Mutational analysis of a nanobody designed against bacterial thioredoxin

The target is bacterial thioredoxin, a small protein that reduces disulfide bonds. The site covers its active-site region and the neighbouring loops, which offer an exposed tryptophan, an acidic stretch and accessible backbone groups.

Target sequence: MISTSDANFEAEVLQSDVPVLVDFWAEWCGPCKMIAPILDEIAGEFEGRVKVAKLNIDENSTTPPKYGVRGIPTLMLFKNGEVDATQVGALSKSQLVNFLNDNL

Starting nanobody (VHH) sequence: QWQLVESGGGLVQAGGSLRLSCTASGFTFSLYYMGWYRQTAGNEREWVALIFTDGGTRYADSVKGRFTISRDNAKNTVYLQMNSLKPEDTAVYYCTAIYQVSPYYLEFYWGQGTPVTVSS

Backbone model:
């Protein structure tokens, strides 16, 4: 799982050849911590099919409002430089796998 | 209609103090975590302090011992007392209200910001 930022978002997410699932999170966010280990598992299981990235909203103030992020955790799937699908809130692993299978 | 209105910013000399206030309207204030963030010119917004609904507080390491967050639920107001100010504290300070919409999701509301300049 990669860490992305306002500075590298274009290169790491928008210009990626592989779809990118971006997790918008914060350190003090309990629900964000619930899904962190699940996202690590998904990153391994979907290697080559999707890249999993995280963006800390306390350290990166420009990207979240650009994409309309109003709360956390928010998961956005980017394909070909555009938002393909959005899911808000912490998900179970099976819900997250279904979300990816439905949108990949 | 929801509003967060910050006040108390301004110009102050290093070593000085300021007290920021943020008054909320349009929601049940006591149900929200309240906080302060700041953004320096050309830099990322950074967390400063949070106060939870039970009165518990958290501070960024850079402000611990110098800043104090408090809330007055009867006045729908959160405060940031900033003491021993340094030029590094120069930033626009934003009030935030944070509501846990469900066990799985937190939603943010932001004020317009109040600028603070600390001169040497």
């Amino acid at each position: 799982m990669i860490s992305t930022s306002d500075a590298n978002f274009e290169a790491e997410v928008l210009q990626s050849d592989v779809p990118v699932l971006v997790d918008f999170w914060a350190e003090w966010c309990g629900p964000c911590k619930m899904i962190a280990p699940i996202l690590d598992e998904i990153a391994g299981e979907f290697e080559g099919r999707v890249k999993v990235a995280k963006l800390n909203i306390d350290e990166n103030s420009t990207t979240p409002p650009k994409y309309g992020v109003r709360g956390i955790p928010t998961l956005m799937l980017f394909k070909n430089g555009e938002v393909d699908a959005t899911q808000v809130g912490a998900l179970s692993k099976s819900q997250l796998v279904n979300f990816l299978n439905d949108n990949l | 209609q929801w509003q967060l209105v910050e006040s108390g910013g301004g110009l102050v000399q290093a070593g000085g103090s300021l007290r920021l206030s943020c008054t909320a309207s349009g929601f049940t204030f006591s149900l929200y975590y309240m906080g302060w963030y700041r953004q320096t010119a050309g830099n990322e917004r950074e967390w400063v302090a949070l106060i939870f609904t039970d009165g518990g507080t958290r501070y960024a390491d850079s402000v611990k011992g110098r800043f104090t967050i408090s809330r007055d639920n009867a006045k729908n107001t959160v405060y940031l007392q900033m003491n021993s100010l340094k030029p590094e504290d120069t930033a626009v300070y934003y009030c935030t209200a944070i509501y846990q919409v469900s066990p799985y999701y937190l939603e943010f509301y932001w004020g317009q910001g109040t600028p603070v300049t600390v001169s040497s």

Every structure and binding outcome here is computed, and none comes from measurement. Residues are numbered sequentially along each chain, without an antibody scheme. Each mutant is made from and compared with the template, the best design so far, and all mutations are in the binder.

In the starting design, CDR3 residues Y104, L106 and F108 pair their backbones with target A90, I72 and R70, respectively, while Y105 lies against target G71, I72, V88 and G89. Binder L50, I98, L106 and F108 gather around target W28, and framework residues Y37 and W47 meet target D58.

1. Y33->R with Y105->V greatly reduces predicted binding. In the template, Y33 of CDR1 has no stable contact, whereas Y105 of CDR3 both packs against the target and hydrogen-bonds to its G71 backbone. The mutant cannot be placed reliably, and this pair alone does not show which mutation is responsible.

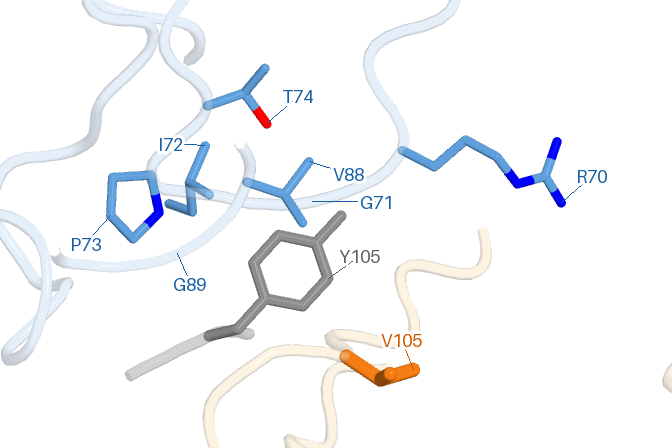
Y105->V laid onto the template's pose near target G71, I72 and V88, with the old side chain gray, the new one orange and target residues blue. These views use one predicted model apiece and draw its polar contacts as dashes; some don't hold up in repeat predictions, and the text doesn't count them.

2. The mutant carrying Y33->R and I98->T underperforms in silico. R33 only grazes target W28, and T98 in CDR3 touches that ring as the isoleucine does. Binder L50 loses target W28, while binder F108 gains target V69. A more polar neighbour may suit the tryptophan less well, although the two mutations are not separated here.

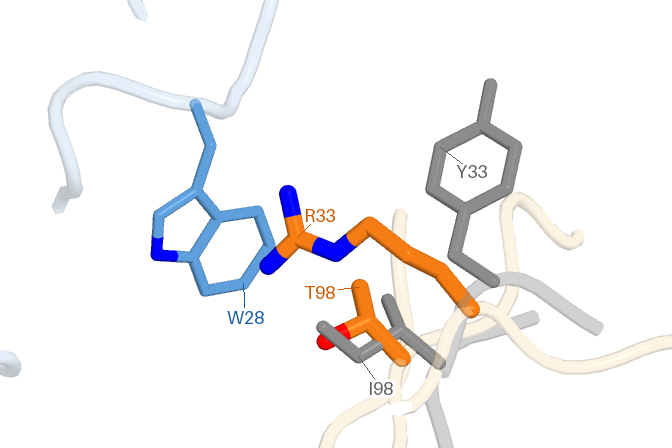
Y33->R and I98->T beside target W28.

3. Y105->V alone reduces predicted binding. Valine retains target G89 but gives up the packing against G71, I72 and V88 and the hydrogen bond to G71. Binder L106 also loses target C29, and binder F108 loses target W28, despite gains elsewhere. The short, branched side chain probably covers this surface less well than a ring.

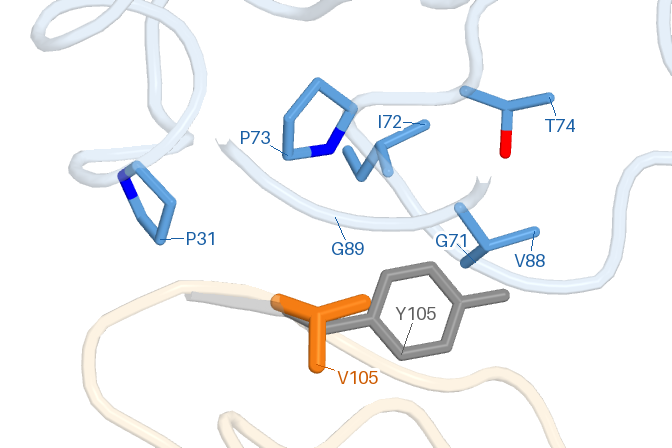
Y105->V with target G71, I72, V88 and G89.

4. With L106->D, predicted binding is sharply reduced. This CDR3 leucine rests on target W28 and C29 and pairs its backbone with target I72. The aspartate mutant has no dependable pose, plausibly because burying a carboxylate on this nonpolar patch strips it of water without supplying a partner.

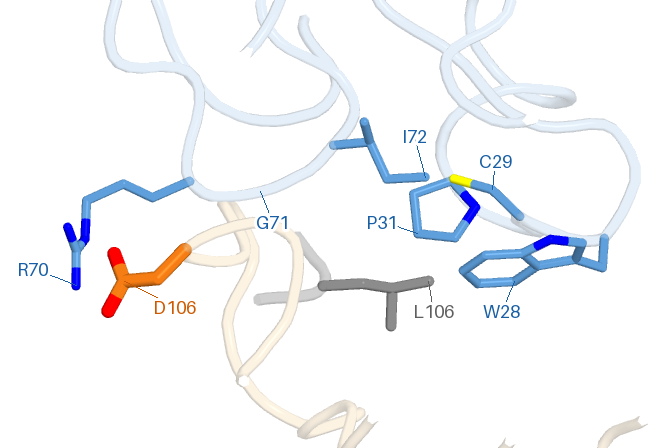
L106->D superposed on the template's pose, near target W28, C29 and I72.

5. L106->F leaves predicted binding essentially unchanged. Phenylalanine preserves the contacts with target W28, C29 and I72 and extends to P31. The patch appears to accommodate a larger hydrophobic group, but the added contact brings no clear benefit in this background, and the template keeps leucine.

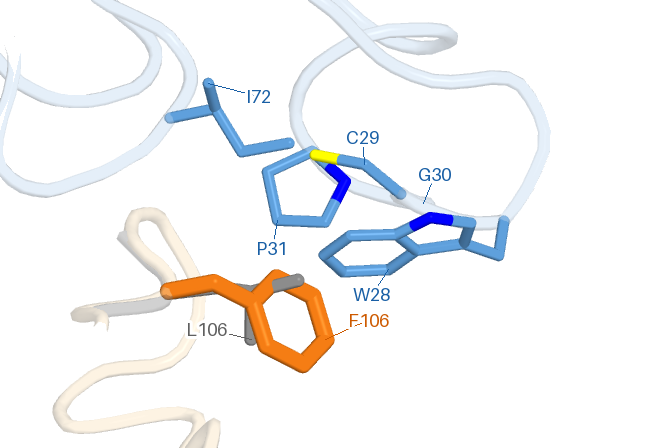
L106->F with target W28, C29, P31 and I72.

6. Predicted binding is reduced by Y105->R. The tyrosine lies across target G71, I72, V88 and G89, whereas the arginine mutant gives no trustworthy arrangement. A flexible, charged chain is probably a poor substitute for a ring on these uncharged residues.

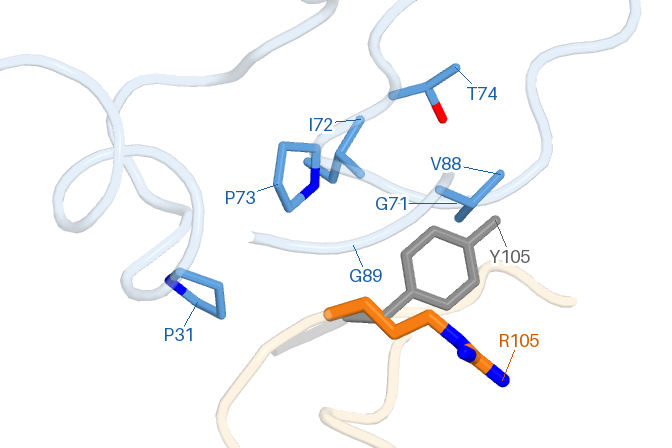
Y105->R near target G71, I72, V88 and G89.

7. The I98->V mutant performs about as well as the template in silico. Valine touches target W28 just as isoleucine does, suggesting that a slightly smaller nonpolar side chain suffices here. The mutation is not carried forward.

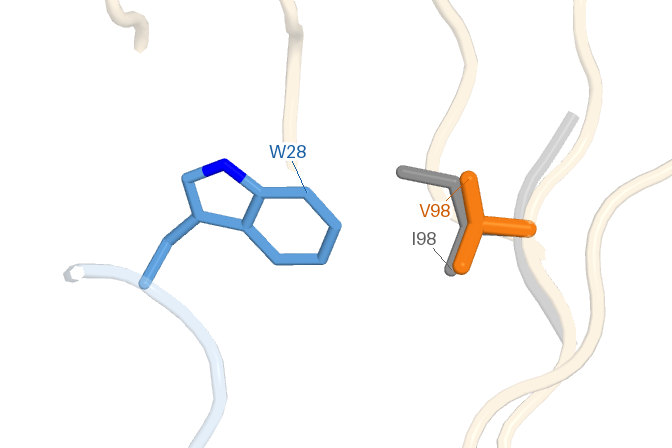
I98->V beside target W28.

8. Together, Y105->Q and L106->E strongly reduce predicted binding. The original pair spans the target surface from W28 and C29 to V88 and G89, and the mutant has no well-defined placement. Loss of nonpolar packing is a likely cause, in keeping with mutant 4, but the share of each mutation is unknown.

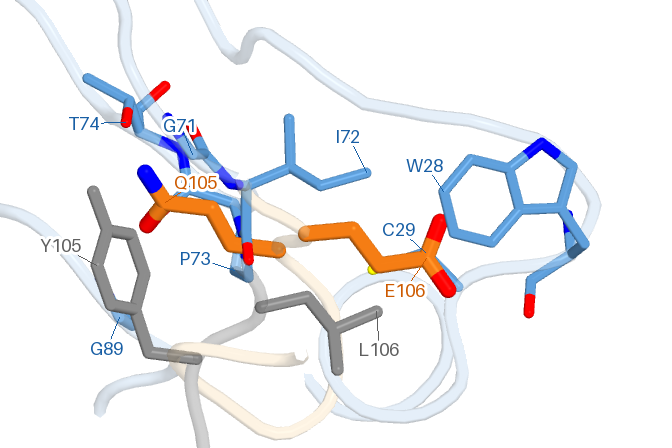
Y105->Q and L106->E laid onto the template's pose, with target W28, C29, I72 and G89.

9. Combining Y33->R with L106->F greatly improves predicted binding. Where Y33 has no lasting contact, R33 lies against target W28 and forms a salt bridge with target D58. F106 adds target P31 to the leucine's contacts. Framework residues E46 and W47 gain target T62 and S61, respectively, while binder L50 and F108 leave target W28. Since L106->F alone is neutral, the gain appears to require the arginine, whose guanidinium group can engage both an aromatic ring and a carboxylate. This double mutant becomes the template.

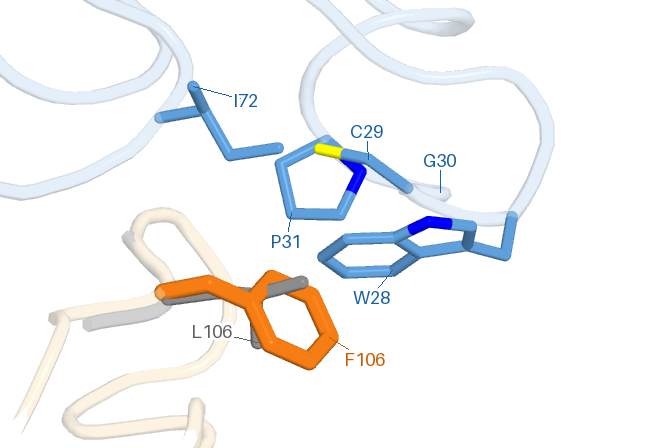
L106->F with target W28, C29, G30 and P31.

10. On the new template, I98->T underperforms by a wide margin in silico. I98 here contacts target W28 and I72, and the threonine mutant cannot be positioned with confidence. Threonine resembles in shape the valine tolerated in mutant 7, so its hydroxyl is the likely problem, although the backgrounds differ.

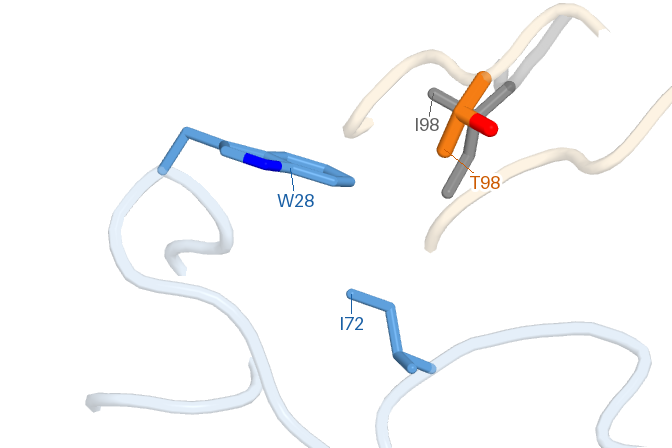
I98->T overlaid on the template's pose, beside target W28 and I72.

11. R58->Y with F106->L greatly reduces predicted binding. Y58 in CDR2 still touches target D58, as the arginine does, but L106 falls short of target P31. The salt bridge from binder R33 to target D58 disappears, as does the backbone bond between binder W47 and target S61. Either mutation could be unsettling these surrounding interactions.

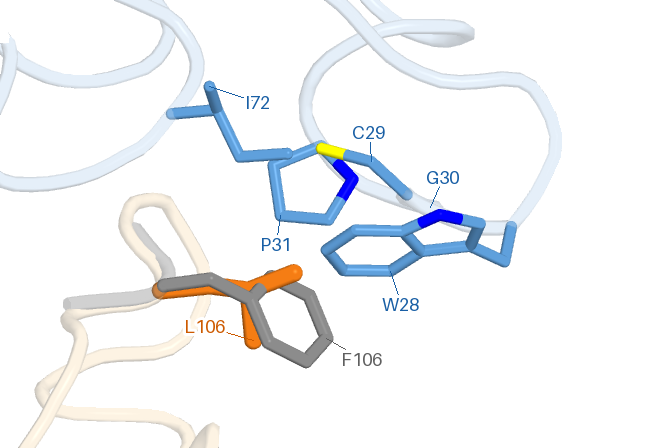
F106->L with target W28, C29, P31 and I72.

12. Predicted binding is severely reduced by R33->H. The arginine links target W28 and D58, and with histidine no reliable complex emerges. Being shorter and mostly neutral, histidine presumably cannot sustain the salt bridge, which the original tyrosine also lacks.

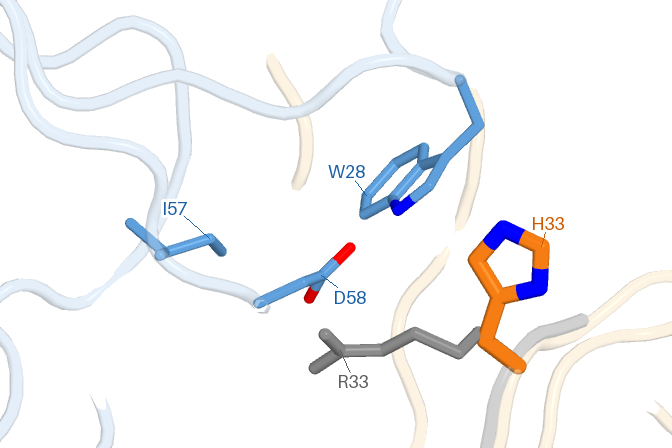
R33->H laid onto the template's pose, near target W28, I57 and D58.

13. The mutant with L50->N and Y104->V substantially underperforms in silico. L50 in CDR2 rests against target D58, whereas N50 has no persistent contact. V104 keeps the tyrosine's packing and backbone bond with target A90. Binder R33 loses both target W28 and D58, and binder E44 comes close to the like-charged target E59. These changes suggest a disturbance around the acidic loop, but neither mutation is tested alone.

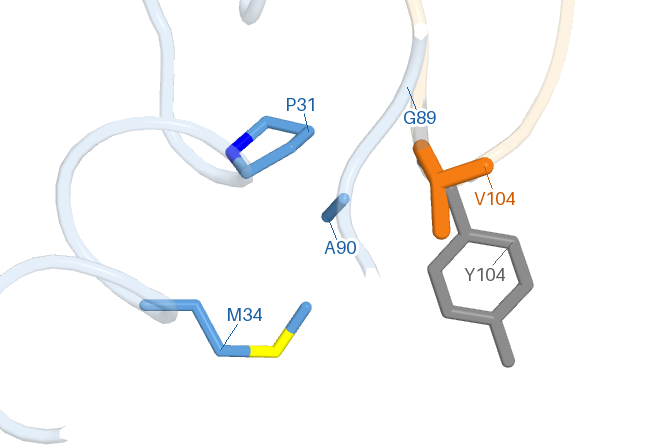
Y104->V with target P31, M34, G89 and A90.

14. F106->W with F108->D sharply reduces predicted binding. In the template, F106 covers target W28, C29 and P31, while F108 of CDR3 contacts target I57, V69, R70 and G71. The mutant's placement is uncertain. Tryptophan may be too bulky, aspartate may be too polar, or both may contribute.

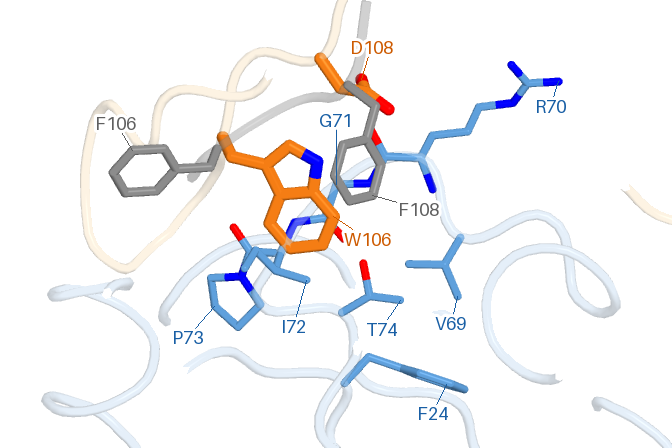
F106->W and F108->D superposed on the template's pose, with target V69, R70, G71 and I72.

15. With Y99->E, predicted binding is greatly reduced. Neither residue at this CDR3 position touches the target consistently, so direct contacts do not explain the result. The pose shifts: binder E107 meets target R70, while binder E46 and L50 lose target T62 and D58, respectively. The tyrosine might help maintain the loop's shape.

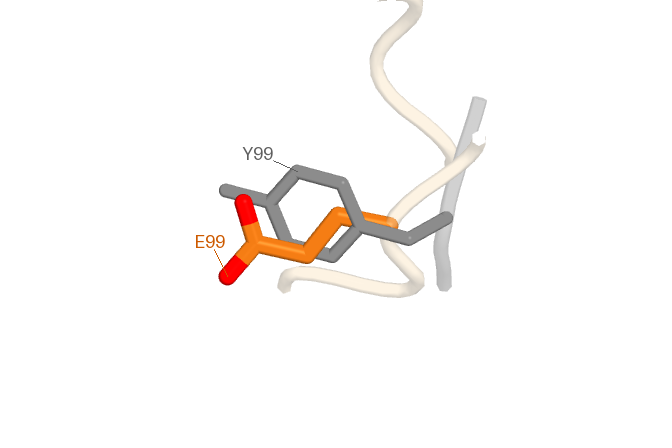
Y99->E, with no target residue close enough to be drawn.

16. Y105->H outperforms the template in silico. Histidine keeps target V88 and G89 and releases G71 and I72; in this template the tyrosine already lacks its hydrogen bond to G71. Binder Y37 gains target P65, and binder F108 loses target G71. The local contacts offer no clear explanation, though a smaller ring may preserve flat packing while letting the nanobody settle differently. H105 joins R33 and F106 in the template.

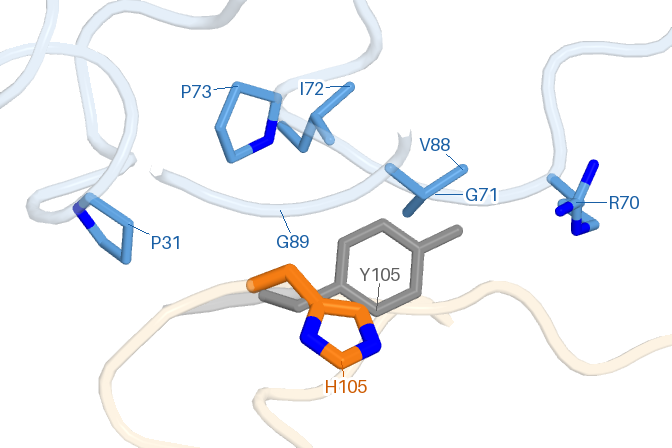
Y105->H with target G71, I72, V88 and G89.

17. The single reversion F106->L strongly reduces predicted binding. F106 lies over target W28, C29 and P31, and the leucine mutant has no convincing pose. The two residues are about equivalent in mutant 5, so the ring's value appears to depend on the surrounding sequence, which now includes binder R33 and H105.

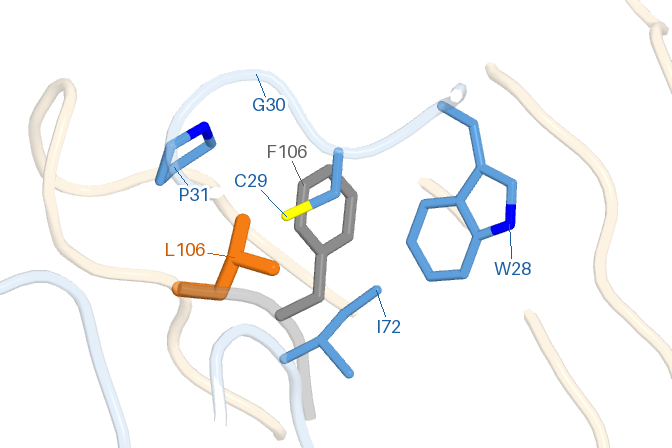
F106->L beside target W28, C29, G30 and P31.

18. Introducing F52->Y and R58->W into CDR2 greatly reduces predicted binding. In the template, F52 contacts target W28 and D58, while binder R58 lies along target D58 and E59 and hydrogen-bonds to the D58 backbone. The mutant cannot be placed reliably. Removing a positive charge beside the acidic loop may be costly, but an effect of the added hydroxyl cannot be excluded.

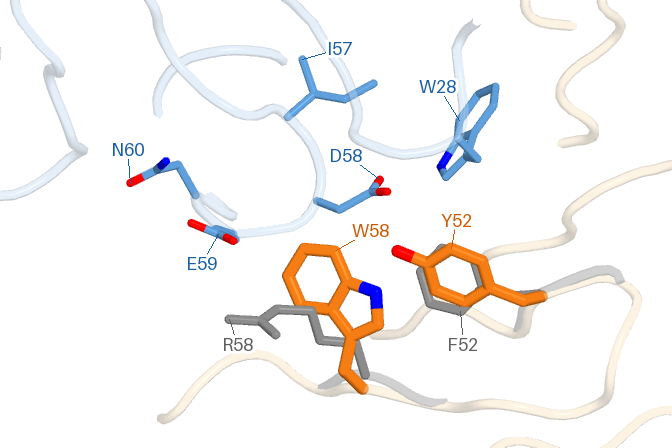
F52->Y and R58->W laid onto the template's pose, near target W28, D58 and E59.

19. The mutant bearing Y104->V and H105->V underperforms heavily in silico. V104 retains target A90 and adds G89, whereas V105 keeps target V88 but loses G89. The pose shifts, and binder R33 parts from target W28 and D58. Loss of the ring at binder position 105 is a plausible cause, given mutant 3, although Y104->V may contribute.

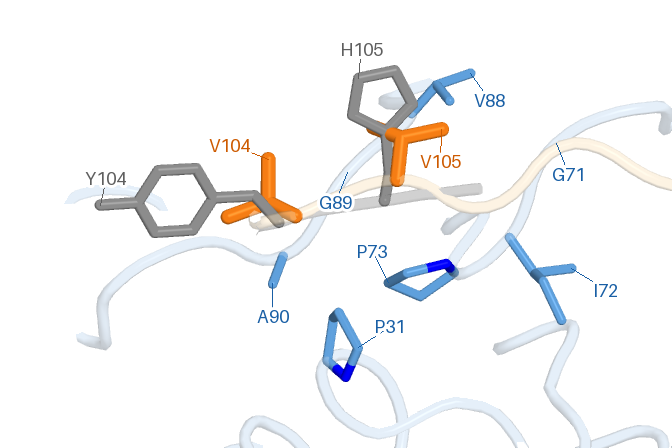
Y104->V and H105->V with target V88, G89 and A90.

The best design overall is mutant 16, which carries Y33->R, Y105->H and L106->F. Its predicted binding is greatly improved over the starting design, and its interface is modelled with confidence.

Final nanobody sequence: QWQLVESGGGLVQAGGSLRLSCTASGFTFSLYRMGWYRQTAGNEREWVALIFTDGGTRYADSVKGRFTISRDNAKNTVYLQMNSLKPEDTAVYYCTAIYQVSPYHFEFYWGQGTPVTVSS

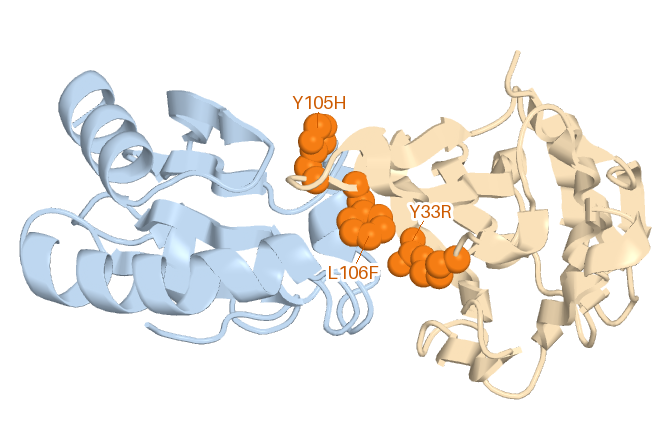
The whole final complex, with the target pale blue, the binder pale orange and the side chains that differ from the start as orange spheres.

The predictions favor a binder that engages target W28 and D58 together while pairing its CDR3 backbone with target R70, I72 and A90. On the binder, this means arginine at position 33 for the salt bridge, combined with phenylalanine at 106 over target W28, C29 and P31. Position 98 is best kept aliphatic, and position 105 prefers a flat ring against target V88 and G89, with histidine the best of those tried. Binder L50, F52, R58, Y104 and F108 also line the interface and seem worth retaining, although each is changed only alongside another mutation. Framework residues Y37, R45, E46 and W47 extend the contact onto target N60, S61, T62 and P65.

The predictions disfavor an acid at binder position 106, threonine at 98, valine or arginine at 105, histidine at 33 and glutamate at 99, even though that last position makes no steady contact. They also argue for judging substitutions in context, since leucine at 106 matches phenylalanine in the starting design but falls far behind it in the final one.